Target, an MmcQ/YjbR family DNA-binding protein from Alloprevotella: MDIEEFRDYCLSLPGTTEKMPFTEVHRAEVRGILVFCVADRWYCLVDVDEFNHFTIKYPPEEALQLRKTYEEVRPGWHMNKRHWITVSLEGTLDDDFIRQLLRRAHATLVATLPKRERVKYEQSAE

Starting nanobody, numbered sequentially along the chain: QWQLVESGGGLVQAGGSLRLSCTASGFTGNISLAGWYRQTAGNEREWVAFIFGKDIIYYADSVKGRFTISRDNAKNTVYLQMNSLKPEDTAVYYCATLDDTEDSRMSWGQGTPVTVSS

Co-folded model of the target and the binder:
Amino acid sequence: MDIEEFRDYCLSLPGTTEKMPFTEVHRAEVRGILVFCVADRWYCLVDVDEFNHFTIKYPPEEALQLRKTYEEVRPGWHMNKRHWITVSLEGTLDDDFIRQLLRRAHATLVATLPKRERVKYEQSAE
Amino acid sequence: QWQLVESGGGLVQAGGSLRLSCTASGFTGNISLAGWYRQTAGNEREWVAFIFGKDIIYYADSVKGRFTISRDNAKNTVYLQMNSLKPEDTAVYYCATLDDTEDSRMSWGQGTPVTVSS
Repeated sequence: MDIEEFRDYCLSLPGTTEKMPFTEVHRAEVRGILVFCVADRWYCLVDVDEFNHFTIKYPPEEALQLRKTYEEVRPGWHMNKRHWITVSLEGTLDDDFIRQLLRRAHATLVATLPKRERVKYEQSAE
Repeated sequence: QWQLVESGGGLVQAGGSLRLSCTASGFTGNISLAGWYRQTAGNEREWVAFIFGKDIIYYADSVKGRFTISRDNAKNTVYLQMNSLKPEDTAVYYCATLDDTEDSRMSWGQGTPVTVSS
């Protein structure tokens, strides 16, 4: 999966928008960070300039289990280590597994929305 | 529900110092991103400094070498130490943080005014 396929998949998830919150900083470490959001809430971060990992919001119990199971899964990069995981794209995880992680991250964020807002984003099949 | 509370602003002579504080009161989560912005009347907010994660710290060129951002995780507090203040630093200073546990969005304080007299 390349960055364009990754971006397109995230944007296909209901209500997903994108932003680059650090472009004014002009530092290579953060300037290329692309964030995917629902209702201005962040669920996925990726560096478009060095596409070798991504960081997602995830249910804490499942996040812990993934980190125990896969060497590619580590605590979230600069994010809360209980609620976020960083996933390497340089390992053995296939694209279908990456898509499953992204769907789960999106669903995890949507579950945090007020009930009225959730129904806008929960009715898509995947 | 938690909120951001800024303090430490005020009136100071040019060349002086102030320390701004921003505390996430009632907060039980984790602040992964914190920053300071400032705004003068009729202008957009201007980025001043931020911390991302444990050790990524950046400053706007206009304040580099004079301002220092820091964080005390035990108190859920972010600081901006402002030294060698200039009249051009006069603004309302706002704290912003990313709550990465519950809402996963940027939250803003109400602002604390700083006036630097010549």

Binding was never measured; every structure and outcome here is a computed prediction.

The first mutant was S104A/R105K, in the binder's CDR3. S104 lay against target W42, shared a backbone-to-backbone hydrogen bond with it and also bonded to target K57, while R105 rested on target R41 despite their like charges. Predicted stability was essentially unchanged, so the starting sequence remained the working design. A104 kept the backbone bond and touched K57 without bonding to it, and K105 stayed beside R41. The serine hydroxyl therefore seemed dispensable, at least in this pairing.

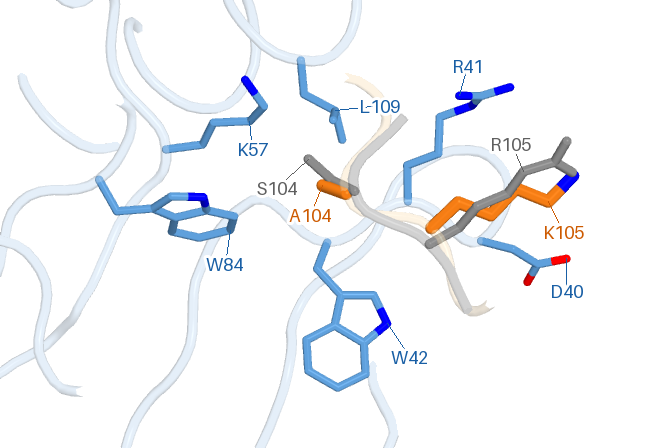
S104A/R105K near target R41, W42 and K57, with old side chains in gray, new ones in orange and target residues in blue. Throughout, dashed lines are the polar contacts of just the one model drawn; a bond that most other predictions lack is treated as absent in the text.

D103I/R105D changed two binder neighbors of target R41: D103 had reached it through a backbone hydrogen bond, and R105 had leaned against it. The pair was predicted to destabilize the complex severely. The nanobody could not be placed reliably, so no contacts explained the loss. An aspartate near R41 might have seemed attractive, but its effect could not be separated from removal of the acid at 103.

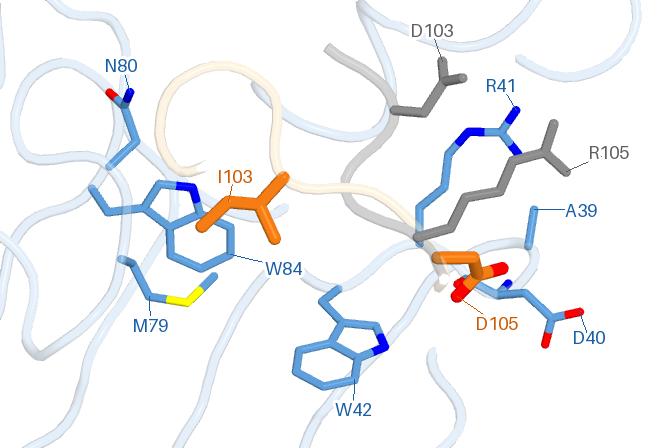
D103I/R105D laid onto the earlier design's pose, beside target D40, R41 and W42.

I56N/R105D combined the same edit next to target R41 with one in CDR2, where I56 sat among target V30, W77 and H78. A large predicted destabilization followed, with no dependable binding geometry. Asparagine may have been too short and polar for that patch, although R105D, common to this mutant and the previous one, could have accounted for both results.

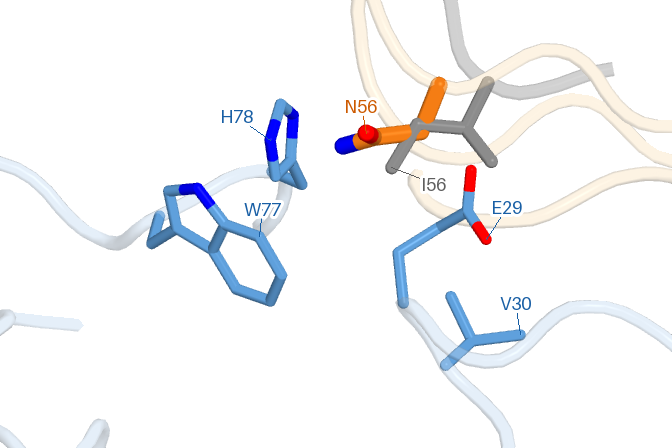
I56N among target E29, V30, W77 and H78.

D103Y/S104Q enlarged two adjacent CDR3 residues. D103 had made a backbone hydrogen bond to target R41, and S104 had bonded to target W42 and K57. The complex was predicted to be much less stable, and its arrangement was left in doubt. Since alanine had been tolerated at 104, glutamine may have been too bulky where the two backbones met, but the tyrosine could equally have been at fault.

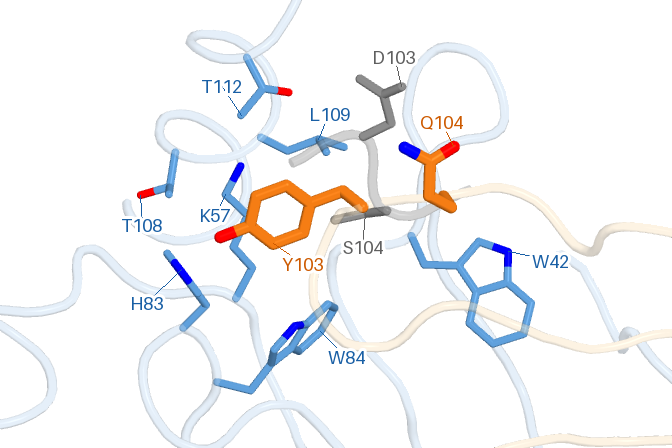
D103Y/S104Q near target W42, K57, W84 and T112.

In L33V/D100N, the CDR1 leucine had touched target F22. The CDR3 aspartate had fitted against target M79, N80 and W84, hydrogen bonding to the N80 backbone and, through its own backbone, to W84. These edits were predicted to destabilize the complex, and the binder's position became uncertain. Either the shorter reach of valine or the loss of the aspartate's charge could have been responsible.

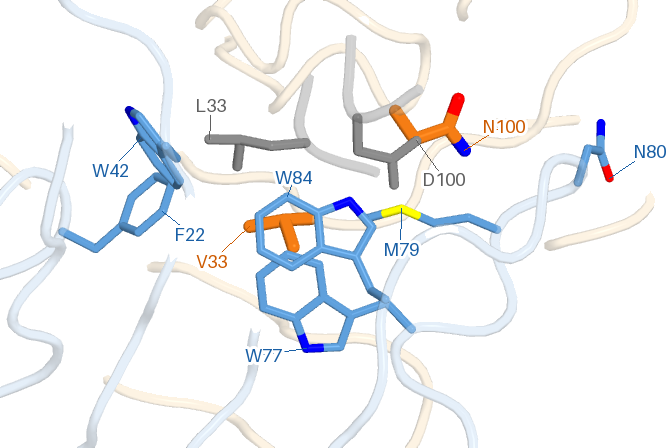
L33V/D100N with target F22, M79, N80 and W84.

D100M changed only that aspartate, the binder's link to target M79, N80 and W84. It was predicted to destabilize the complex greatly. No trustworthy contacts emerged, but methionine lacks the carboxylate that had bonded to the N80 backbone. The site probably needed a short hydrogen bond acceptor more than extra hydrophobic surface.

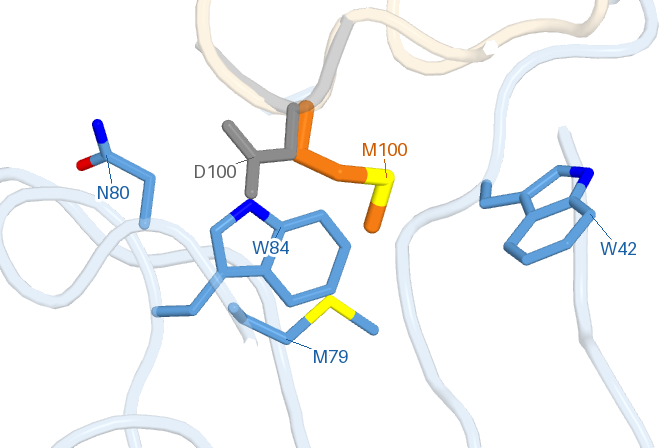
D100M beside target W42, M79, N80 and W84.

F52N replaced a CDR2 ring that lay across target W77, H78 and M79. The prediction was a less stable complex, in which the nanobody had no settled position. A small polar amide presumably could not cover these aromatic and sulfur-containing side chains as phenylalanine had.

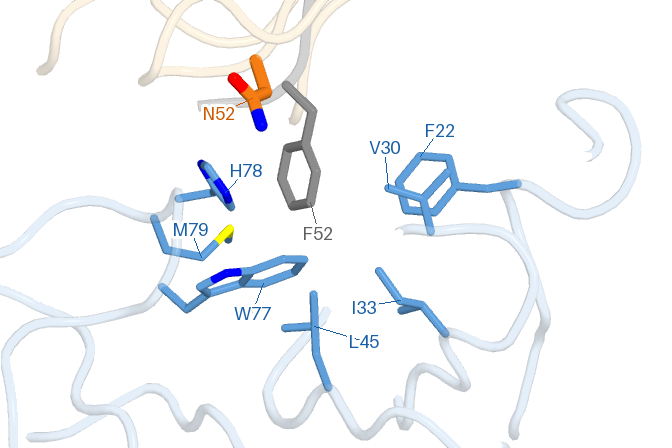
F52N laid onto the earlier design's pose, facing target W77, H78 and M79.

Y58R altered another aromatic residue of CDR2, one that touched target V25, R27 and V30 and hydrogen bonded to target E29. It made little difference to predicted stability and was not kept. The arginine formed a salt bridge with target D49 but also approached the like charge of target R31. Binder W47 and F50 lost touch with V25, while contacts appeared elsewhere, including a hydrogen bond from binder Y37 to the backbone of target P21. Gains and losses apparently cancelled.

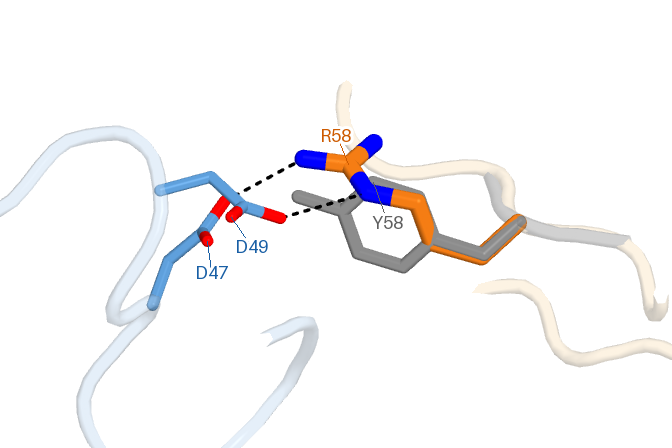
Y58R near target D47 and D49, with the old binder laid onto the new pose.

I56R/T101D put charges into two loops. I56 had contacted target V30, W77 and H78, while T101 had touched target N80 and H83 and made a backbone hydrogen bond to target K57. The complex was predicted to be about as stable as before, and the working design did not change. The binder shifted, with R56 lying on W77 and forming a salt bridge to target D47, and D101 hydrogen bonding to N80 and H83. Binder W47 and F50 again left target V25, so the new polar bonds may only have compensated for lost packing.

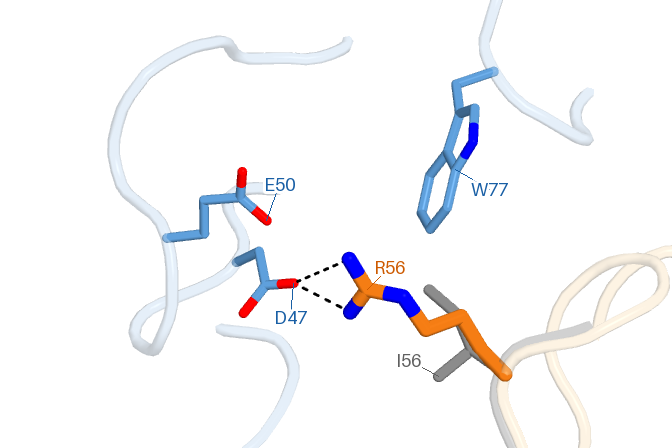
I56R near target D47, E50 and W77, with the old binder laid onto the new pose.

D100P/S104R replaced the aspartate bonded to target N80 and W84 and the serine bonded to target W42 and K57. Together the edits were predicted to destabilize the complex sharply, and the resulting structure was too uncertain to interpret. Proline removes both the carboxylate and the backbone NH, while arginine needs much more room than serine or alanine. Either could have disrupted the fit of CDR3.

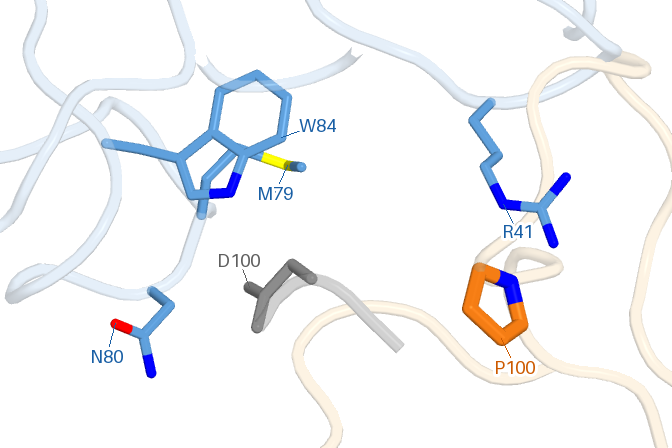
D100P laid onto the earlier design's pose, near target M79, N80 and W84.

Y58P returned to the CDR2 tyrosine that lay against target V25, R27 and V30 and bonded to target E29. This edit was predicted to stabilize the complex, and the mutant became the working design. Proline touched only V25, so the contacts did not explain the gain. Its ring may have held the binder's backbone in a favorable shape, and the bond to E29 was evidently not essential.

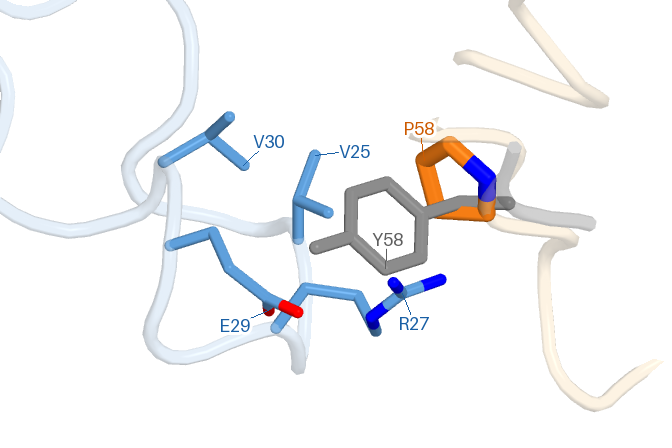
Y58P beside target V25, R27, E29 and V30.

G53Y, made on the design carrying Y58P, added a side chain to a CDR2 glycine that only grazed target H78. Predicted stability fell steeply. The tyrosine did reach target H78 and M79, but binder S32 lost contact with M79, binder L33 with target F22 and binder F52 with target W77. The ring probably displaced its neighbors, or the loop needed a conformation that glycine adopts more easily.

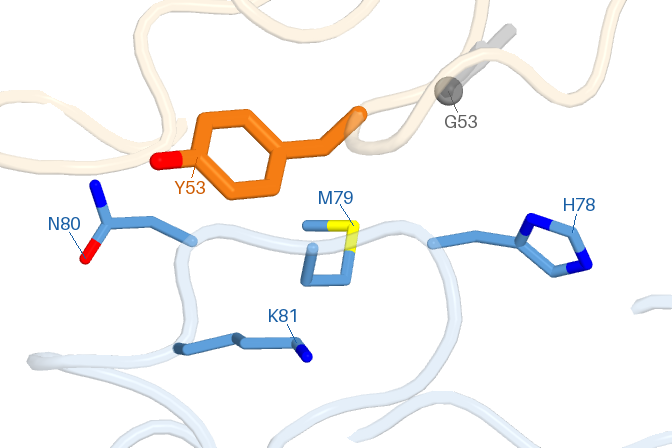
G53Y next to target H78, M79 and N80.

D103W removed a CDR3 aspartate that, in the current working design, formed a salt bridge with target R41. The edit was predicted to destabilize the complex. Tryptophan lay against R41, but that contact apparently did not make up for the charge pair. A preference for an acid here also fitted the earlier losses with isoleucine and tyrosine, although each of those came with a second edit.

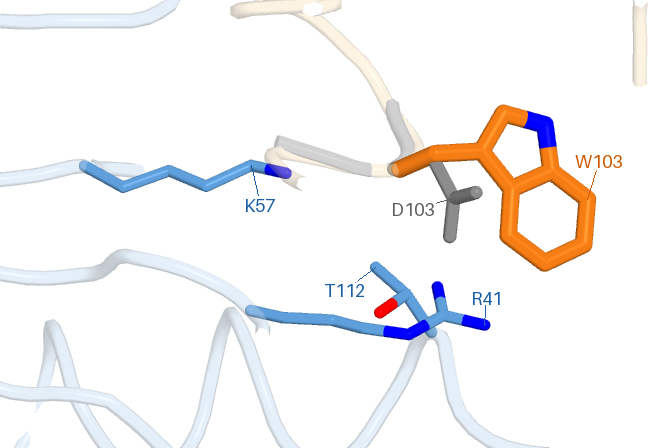
D103W near target R41, K57 and T112.

F50M exchanged the CDR2 phenylalanine on target F22 and V25 for a flexible hydrophobic chain. The predicted effect was neutral, and phenylalanine was retained. Methionine kept both partners and added target V30, with small contact changes elsewhere. This suggested that nonpolar bulk mattered more here than an aromatic ring.

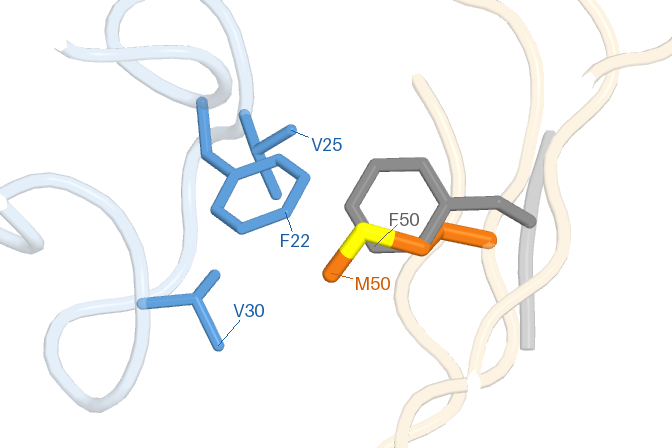
F50M against target F22, V25 and V30.

N30S/S32A trimmed two CDR1 residues. N30 had only brushed target N80, and S32 had rested on target M79. The pair was predicted to stabilize the complex and joined Y58P in the working design. Both positions kept much the same contacts, while binder I56 gained one with target E29 and binder D103 settled against target R41. Alanine may have suited the nonpolar methionine better, or the smaller residues may have let the binder sit closer, but neither edit was tested alone.

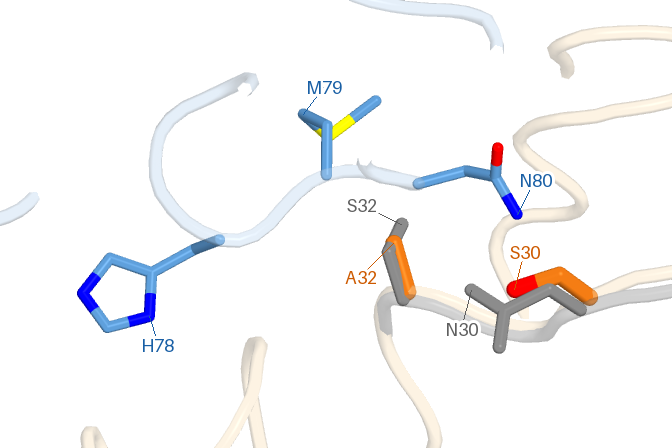
N30S/S32A beside target H78, M79 and N80.

L98F/R105K changed the CDR3 leucine that touched target W42 and M79, along with the arginine next to target R41. A more stable complex was predicted, and both edits were carried forward. F98 kept the leucine's partners, K105 touched R41 without the close approach of like charges, and binder D55 gained a hydrogen bond to target H78. Fuller packing by the ring and reduced repulsion were both plausible causes. R105K had appeared in the neutral first mutant, but with a different partner and background, so the credit could not be divided.

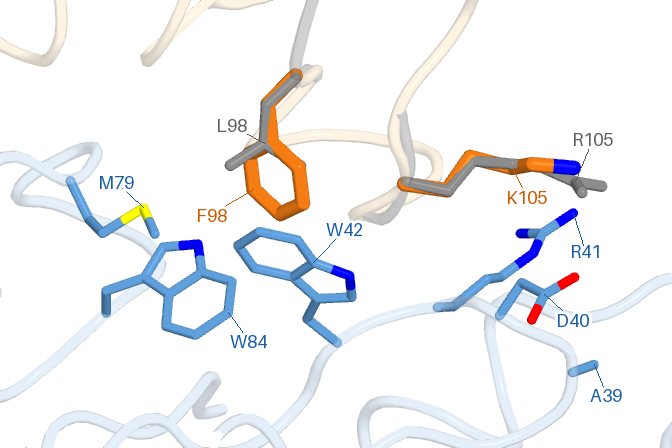
L98F/R105K near target R41, W42 and M79.

F50E placed an acid where the binder's phenylalanine met target F22 and V25. It was predicted to destabilize the complex heavily. Glutamate made only marginal contact with either residue, and the bond from binder D55 to target H78 disappeared. Given that methionine had been tolerated, the likely cause was a charge on a hydrophobic patch, together with the lost packing.

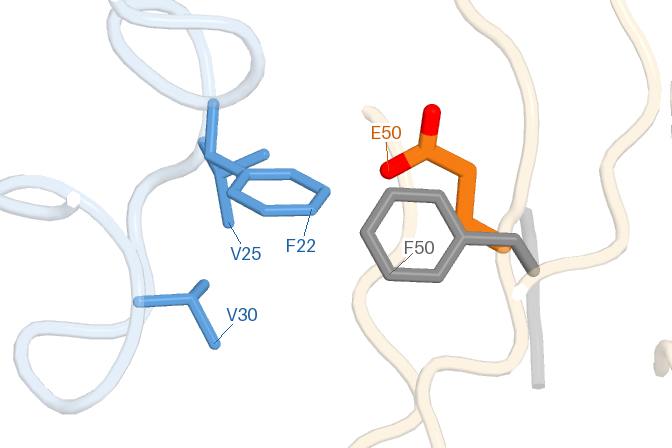
F50E facing target F22, V25 and V30.

S30R lengthened the CDR1 serine, which by now sat against target N80. The prediction showed a large loss of stability. Arginine scarcely touched N80, binder D55 lost its bond to target H78, and binder D103 no longer packed against target R41. Asparagine and serine had both been accommodated here, so a long, charged side chain may have disturbed how the whole binder sat, though the local contacts explained little.

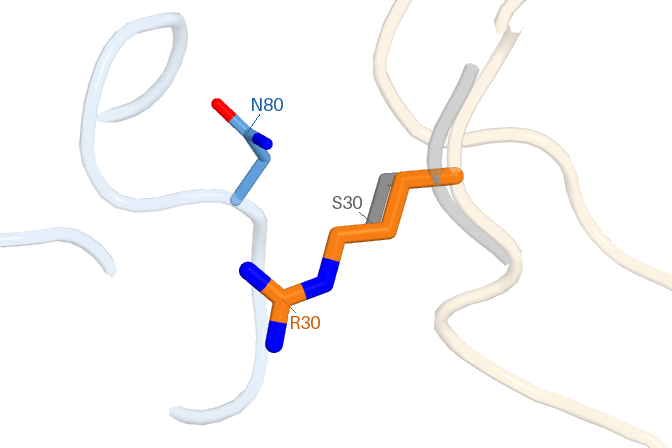
S30R beside target N80.

The best design overall carried N30S/S32A/Y58P/L98F/R105K. Relative to the start, these edits were predicted to stabilize the complex greatly, and the interface was modelled with confidence.

Final nanobody: QWQLVESGGGLVQAGGSLRLSCTASGFTGSIALAGWYRQTAGNEREWVAFIFGKDIIPYADSVKGRFTISRDNAKNTVYLQMNSLKPEDTAVYYCATFDDTEDSKMSWGQGTPVTVSS

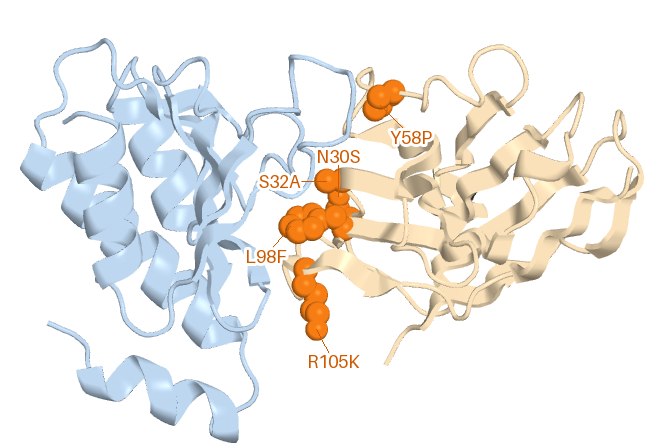
The whole final complex, with the target in pale blue, the binder in pale orange and the side chains that differ from the start as orange spheres.

The predictions favored a binder whose CDR3 ran along target R41 and W42 and reached K57, M79, N80 and W84. On the binder, that meant aspartate at 100 to bond to the N80 backbone, an acid at 103 to pair with R41, and a small residue at 104, where the backbones met. Binder T101 and E102 added backbone hydrogen bonds to K57. Phenylalanine at 98, against W42 and M79, was favored together with lysine at 105.

The rest of the interface was largely hydrophobic. The predictions favored phenylalanine or methionine at binder position 50 over target F22 and V25, and phenylalanine at 52 against target H78 and M79, with binder L33, W47 and I56 packed around them. Proline was preferred at 58, glycine at 53, and the small pair of serine and alanine at 30 and 32. The predictions argued against polar replacements at 50 or 52, large side chains at 30 or 53 and possibly 104, and removal of the aspartate at 100 or 103. Aspartate at 105 remained suspect but was never tested alone. New salt bridges from CDR2 to target D47 or D49 came with lost packing on target V25 and brought no predicted gain.